# A nanobody against the helical face of ComFB

The surface this nanobody covers is a mostly helical face of the late competence development protein ComFB from Chromatiaceae. Every structure and effect described here comes from computational prediction, and none is measured.

Target sequence: MLSSIGNYFERLVMERIHGVLGENGSEFDTTYIEDLACVALNYLPPRYVRHAVDLASHLSDSDHRNMREEVSDAVNFAIATTQRRQGARDENLE

Starting nanobody: QVQLVESGGGLVQAGGSLRLSCAASGSLSNVNAAGWYRQAPGKQRELVAAISRLGRIAYADSVKGRFTLSRDNAKNTVYLQMNSLKPEDTAVYYCNVIDYTEYWGQGTQVTVSS

Residues are numbered sequentially along each chain, without an antibody numbering scheme. The binder's three loops, CDR1, CDR2 and CDR3, lie against the target's helical stretch from E69 to R84 and also reach its R16 and Y43. Every replacement is in the binder, and each mutant is built on and compared with the working design, the best one so far.

## The loops around the target's N76

N32L/A50G, spanning CDR1 and CDR2, brings a large predicted loss in engagement of the target. Beforehand, N32 only grazes the target's N76, while A50 rests against its A80 and T81. The mutant has no reliable docked structure. Losing alanine's methyl group could loosen the packing, or leucine could disturb CDR1, but the pair cannot tell us which.

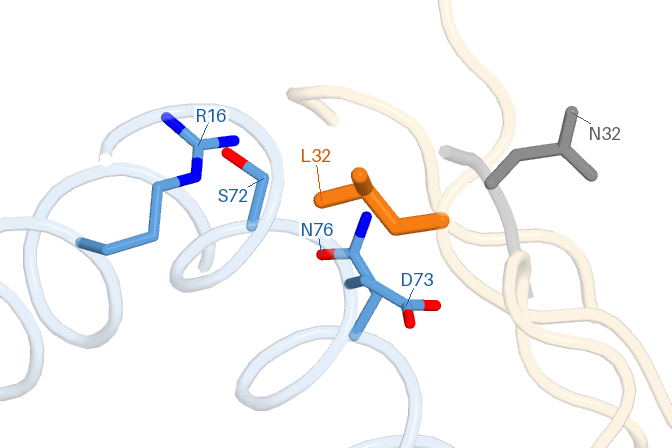
N32L on the earlier design's pose near the target's R16, S72, D73 and N76, with the old side chain gray, the new one orange and target residues blue. Dashes in these pictures mark polar contacts in a single prediction; a bond that most other predictions lack is treated as absent in the text.

Modeling suggests that with T101K, in CDR3, the binder gains affinity. Threonine and lysine both just brush the target's V20, and the binder's N96 loses a hydrogen bond to the target's R84, so the contacts do not explain the gain. K101 joins the working design.

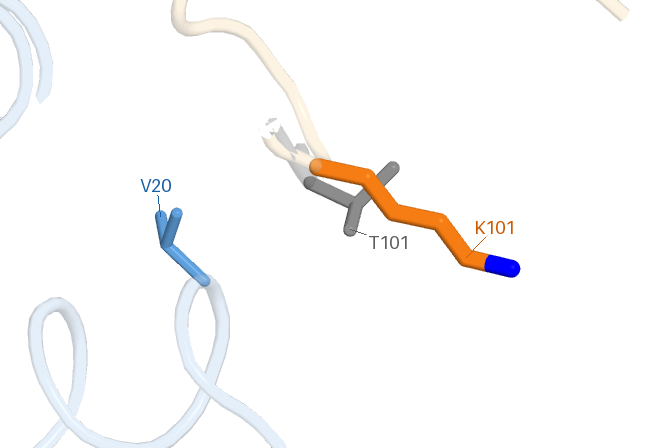
T101K beside the target's V20.

For A33Q, in CDR1, we'd expect binding far weaker than the working design's. Alanine sits against the target's N76, and with glutamine the complex cannot be placed with confidence. The likely reading is that a long, polar side chain does not fit this close to the helix.

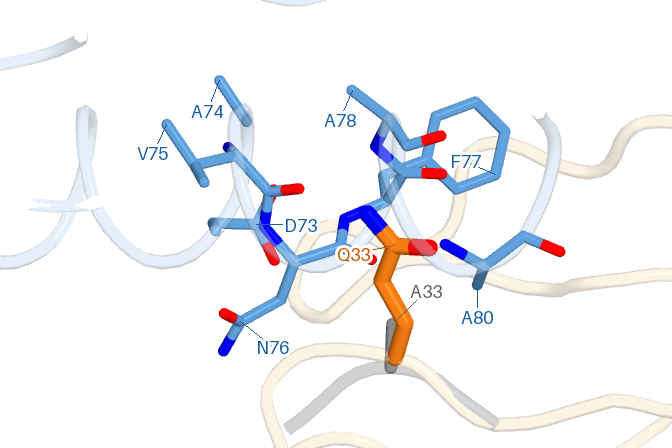
A33Q on the earlier design's pose, facing the target's D73, N76, F77 and A80.

D99F, in CDR3, performs on par with the working design in the prediction. Aspartate hydrogen-bonds to the target's R16 through its backbone, whereas phenylalanine finds no consistent partner. Elsewhere, the binder's R56 gains a salt bridge to the target's D73, while V31 and S52 lose hydrogen bonds. These shifts may offset one another, and D99 stays.

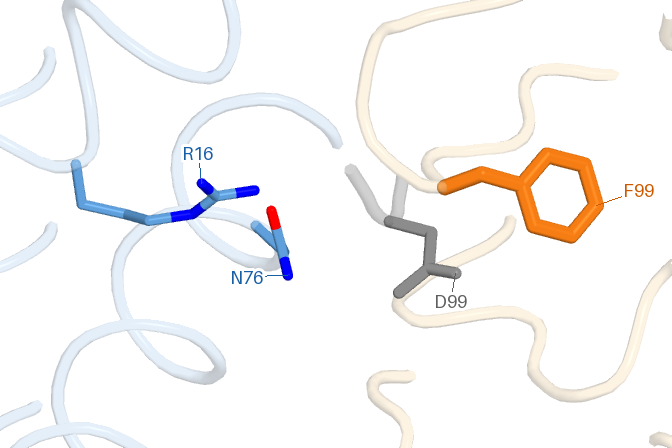
D99F near the target's R16 and N76.

Swap in I98Q, also in CDR3, and the modelled binder ends up far weaker. Isoleucine packs against the target's N76, I79 and A80 and makes a backbone hydrogen bond to N76. Glutamine yields no dependable pose. Burying an amide without partners is costly, which suggests that this patch needs a nonpolar side chain.

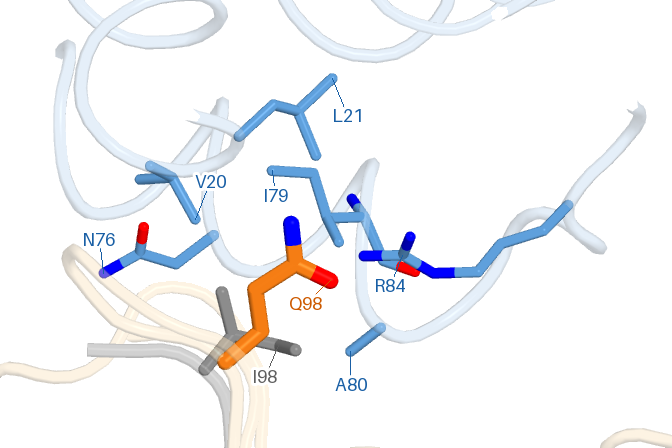
I98Q on the earlier design's pose, among the target's V20, L21, N76, I79 and A80.

## CDR2 and the middle of the helix

L54W, in CDR2, leaves predicted engagement essentially unchanged. Leucine touches the target's D73, and tryptophan extends that contact to E69 and E70. Covering these acidic residues with a largely nonpolar ring apparently earns little, so L54 is kept.

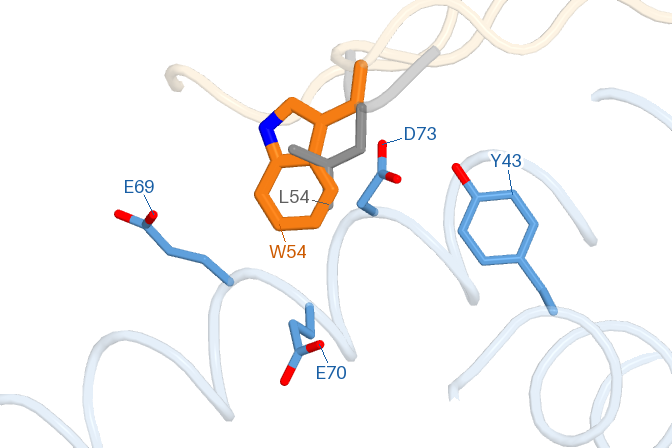
L54W with the target's Y43, E69, E70 and D73.

With S52V, two positions earlier, modeling suggests a large loss of affinity. Serine hydrogen-bonds to the target's Y43 and lies against F77, and the valine mutant has no trustworthy pose. Valine removes the hydroxyl and adds a branch, and either could matter in a tight, partly polar site.

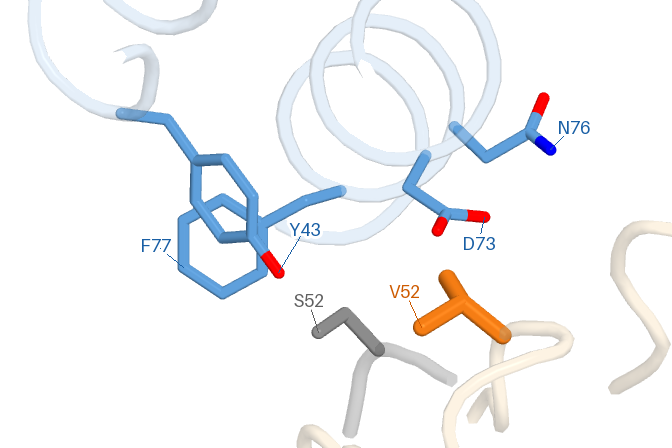
S52V among the target's Y43, D73, N76 and F77.

For G55V, we'd expect binding much like the working design's. Neither residue at this CDR2 position makes a lasting contact with the target, and glycine stays. The binder's S52 loses its hydrogen bond to the target's Y43 with no evident cost, so losing that bond alone probably does not explain S52V.

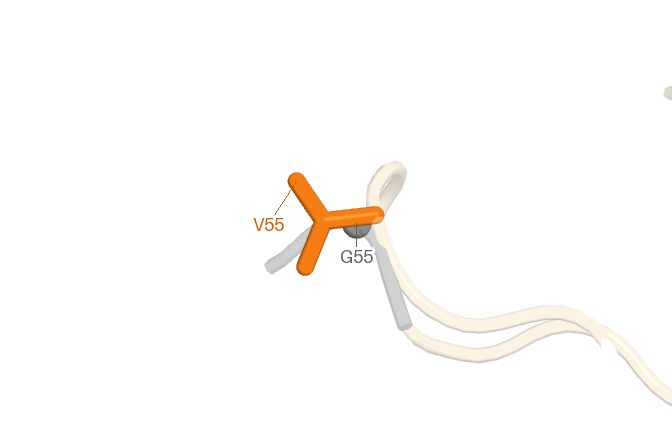
G55V, with no target residue close enough to be drawn.

Back in CDR1, A33V is predicted to perform about as well as the working design. Valine keeps alanine's contact with the target's N76 and adds F77, but the binder's S52 loses its contacts with the target's Y43 and F77. Taken with A33Q, this suggests room for a compact nonpolar group, with no net reward for the extra bulk. A33 remains.

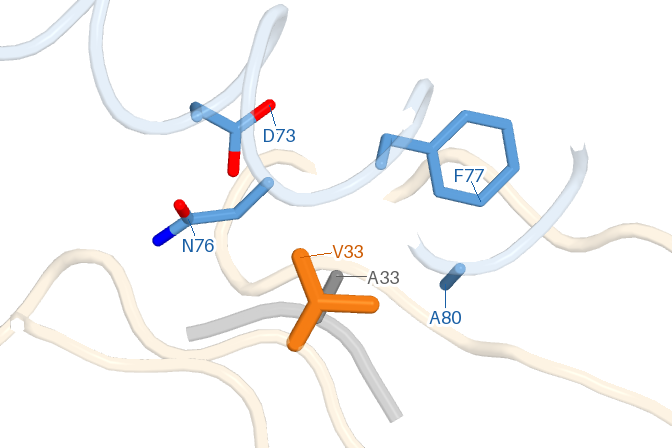
A33V facing the target's D73, N76, F77 and A80.

Put I98V into CDR3 and the binder comes out stronger in the model. Valine, one carbon smaller, keeps the same packing against the target's N76, I79 and A80 and the same backbone hydrogen bond. The contacts therefore offer no explanation, though a smaller nonpolar group may seat more comfortably. V98 is carried forward.

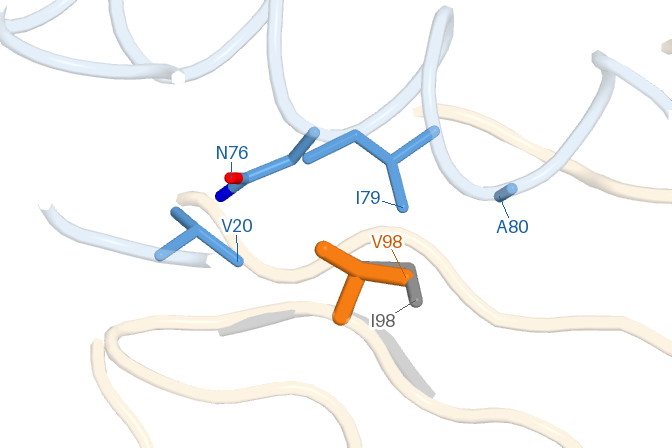
I98V with the target's V20, N76, I79 and A80.

The predicted result of A50I/Y100I, in CDR2 and CDR3, is a large loss of engagement. In the working design, A50 packs against the target's A80, and Y100 lightly touches its R16, G19 and V20. The mutant does not dock convincingly. Crowding at position 50 is plausible, but both mutants that alter it carry a second replacement, so neither isolates its effect.

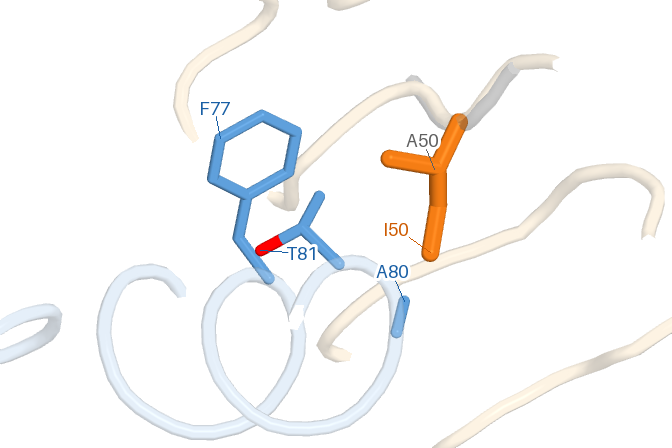
A50I on the earlier design's pose, beside the target's F77, A80 and T81.

## The flanks of the helix

Modeling suggests that the binder retains its affinity with V31Y/A58M. In CDR1, tyrosine trades valine's contact with the target's E69 for one with D73, keeping S72 and the backbone hydrogen bond to N76. In CDR2, methionine packs against the target's T81, which alanine only skims. The larger pair appears to fit without a net benefit, and neither is adopted.

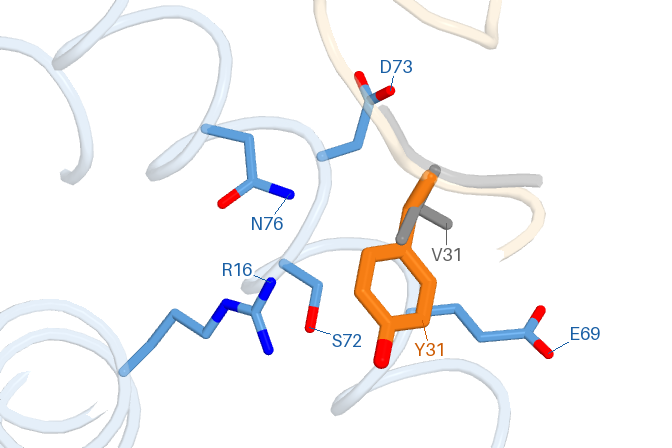
V31Y near the target's E69, S72, D73 and N76.

For D99S, in CDR3, we'd expect binding on par with the working design's. Serine keeps the backbone hydrogen bond to the target's R16 and adds one to N76, while the binder's V31 loses its own bond to N76. Since phenylalanine is also tolerated, the negative charge at position 99 seems dispensable. D99 stays.

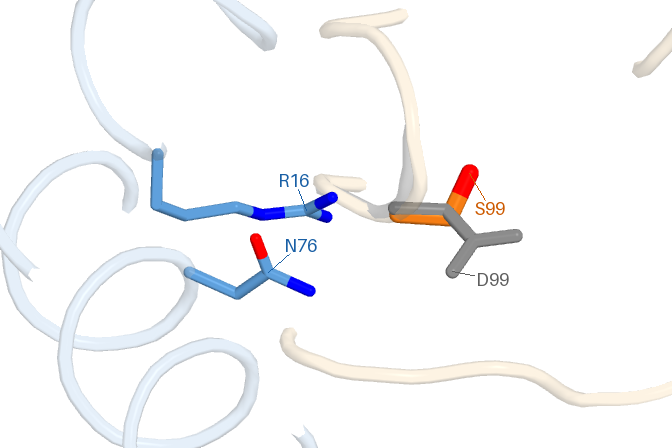
D99S near the target's R16 and N76.

R56F/V98I performs far worse than the working design in the prediction. In CDR2, arginine lies against the target's Y43 and F77, whereas phenylalanine touches only F77. In CDR3, isoleucine contacts the same target residues as valine. Undoing the favorable I98V probably contributes, but this pair alone cannot apportion the loss.

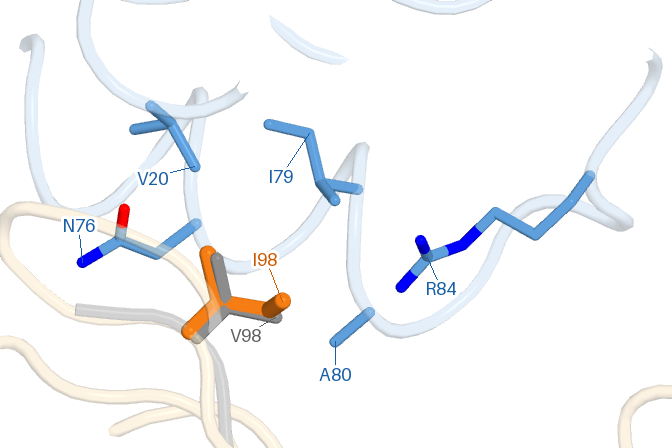
V98I with the target's V20, N76, I79, A80 and R84.

Swap in R53G/E102W and the computed binding becomes stronger. In CDR2, glycine preserves arginine's backbone hydrogen bond to the target's D73. In CDR3, glutamate's salt bridge to the target's R84 gives way to a tryptophan that packs against V20, L21, N24, I79 and Q83, with a backbone hydrogen bond to N24. The binder's N30 also gains a hydrogen bond to the target's E69.

Covering a partly hydrophobic patch with a broad ring is an appealing explanation, although neither replacement is tested alone. Both enter the working design.

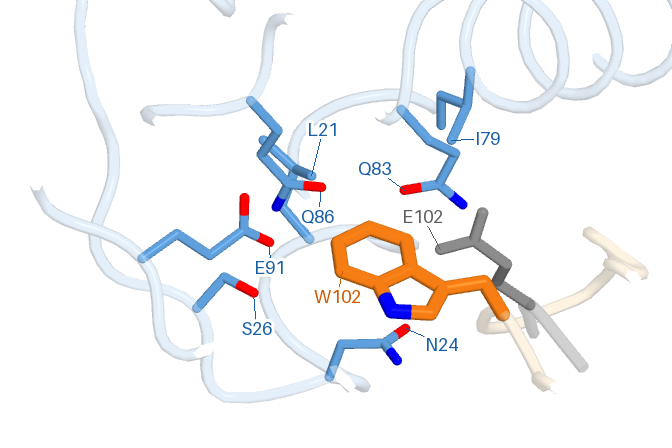
E102W among the target's L21, N24, I79 and Q83.

## Side chains near the target's D73 and R16

V31A, in CDR1, lowers predicted engagement. Alanine keeps valine's contacts with the target's S72, D73 and N76 but no longer reaches E69, and the binder's N30 and D99 lose their hydrogen bonds to the target's E69 and R16. Given that tyrosine is tolerated alongside A58M, position 31 may simply need more bulk than a methyl group.

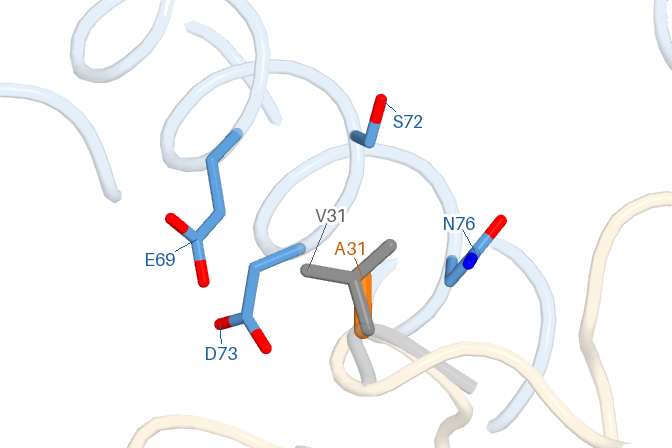
V31A beside the target's E69, S72, D73 and N76.

Modeling suggests a steep drop in affinity with S52W, in CDR2. In the current working design, serine hydrogen-bonds to the target's D73 and packs against F77. Tryptophan, like valine earlier, leaves no credible pose. Both are larger and lack the hydroxyl, consistent with a site suited to a small, polar residue.

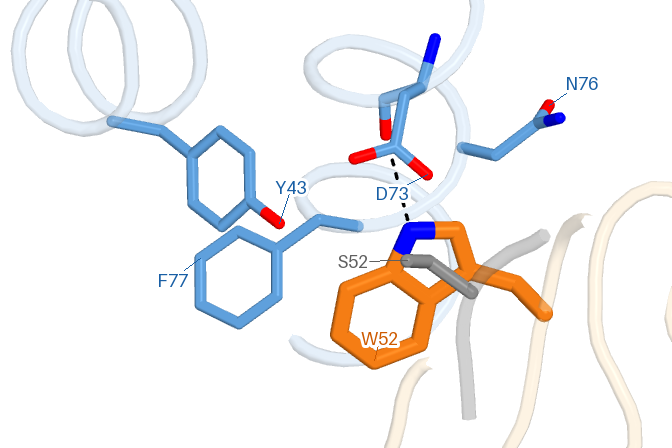
S52W among the target's Y43, D73, N76 and F77.

For Y100G, in CDR3, we'd expect weaker binding than the working design's. Tyrosine makes only glancing contact with the target's R16, G19, V20 and E23. Glycine forms backbone hydrogen bonds to its N24 and N76, but the binder loses the D99 bond to the target's R16 and the R56 salt bridge to its D73. Glycine may let the loop rearrange, so even a lightly touching side chain can matter.

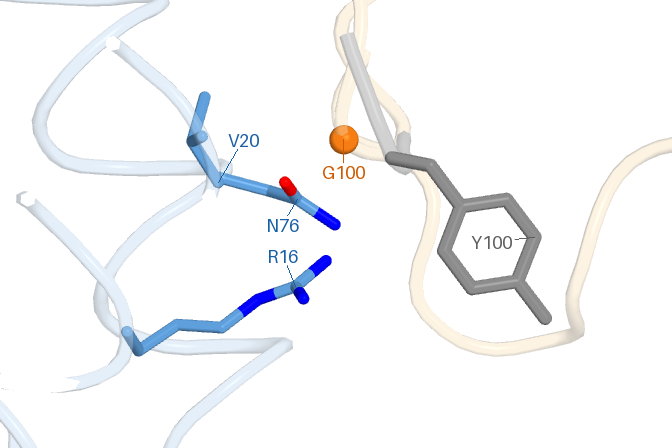
Y100G near the target's R16, V20 and N76.

R56F alone, in CDR2, is predicted to perform on par with the working design. Phenylalanine keeps the packing against the target's Y43 and F77, while giving up arginine's salt bridge to D73 and hydrogen bond to the Y43 backbone. Packing thus seems sufficient here. This points toward V98I as the source of the earlier pair's loss, although the background has since changed. R56 stays.

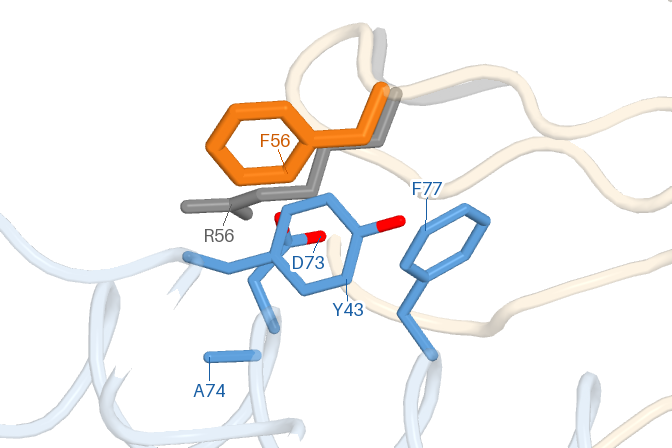
R56F with the target's Y43, D73, A74 and F77.

## The assembled interface

The best design carries R53G/I98V/T101K/E102W. It has a confidently modelled interface and is predicted to bind far better than the starting nanobody.

Final nanobody: QVQLVESGGGLVQAGGSLRLSCAASGSLSNVNAAGWYRQAPGKQRELVAAISGLGRIAYADSVKGRFTLSRDNAKNTVYLQMNSLKPEDTAVYYCNVVDYKWYWGQGTQVTVSS

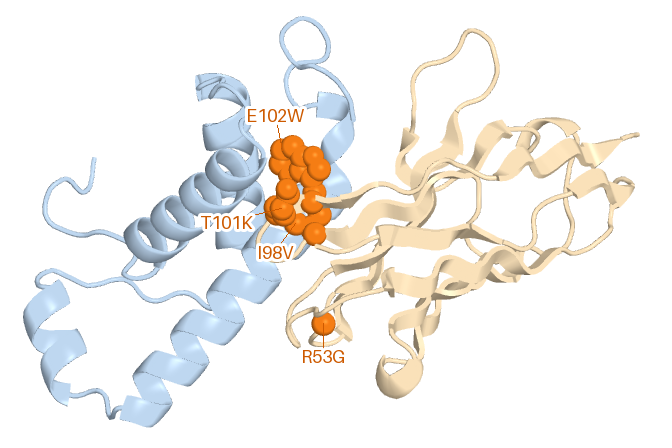
The whole final complex, with the target pale blue, the binder pale orange and side chains that differ from the start as orange spheres.

## What ComFB wants from a binder

The predictions favor a close fit along the target's helix around D73, N76, F77, I79 and A80. On the binder, that means a compact nonpolar residue at 98, with valine preferred over isoleucine, alanine or valine at 33, and serine at 52. Position 31 appears to need more bulk than alanine. Keeping A50 is prudent, though the evidence comes only from paired replacements.

Toward the target's V20, L21 and N24, the predictions favor tryptophan at binder position 102, tested only together with G53. They also favor lysine at 101, for reasons the contacts leave open, and tyrosine over glycine at 100.

Binder positions 54, 55, 56 and 99 tolerate the replacements tried, without a predicted gain. The ones to avoid are glutamine at 33 or 98, valine or tryptophan at 52, and trimming the side chains at 31 or 100.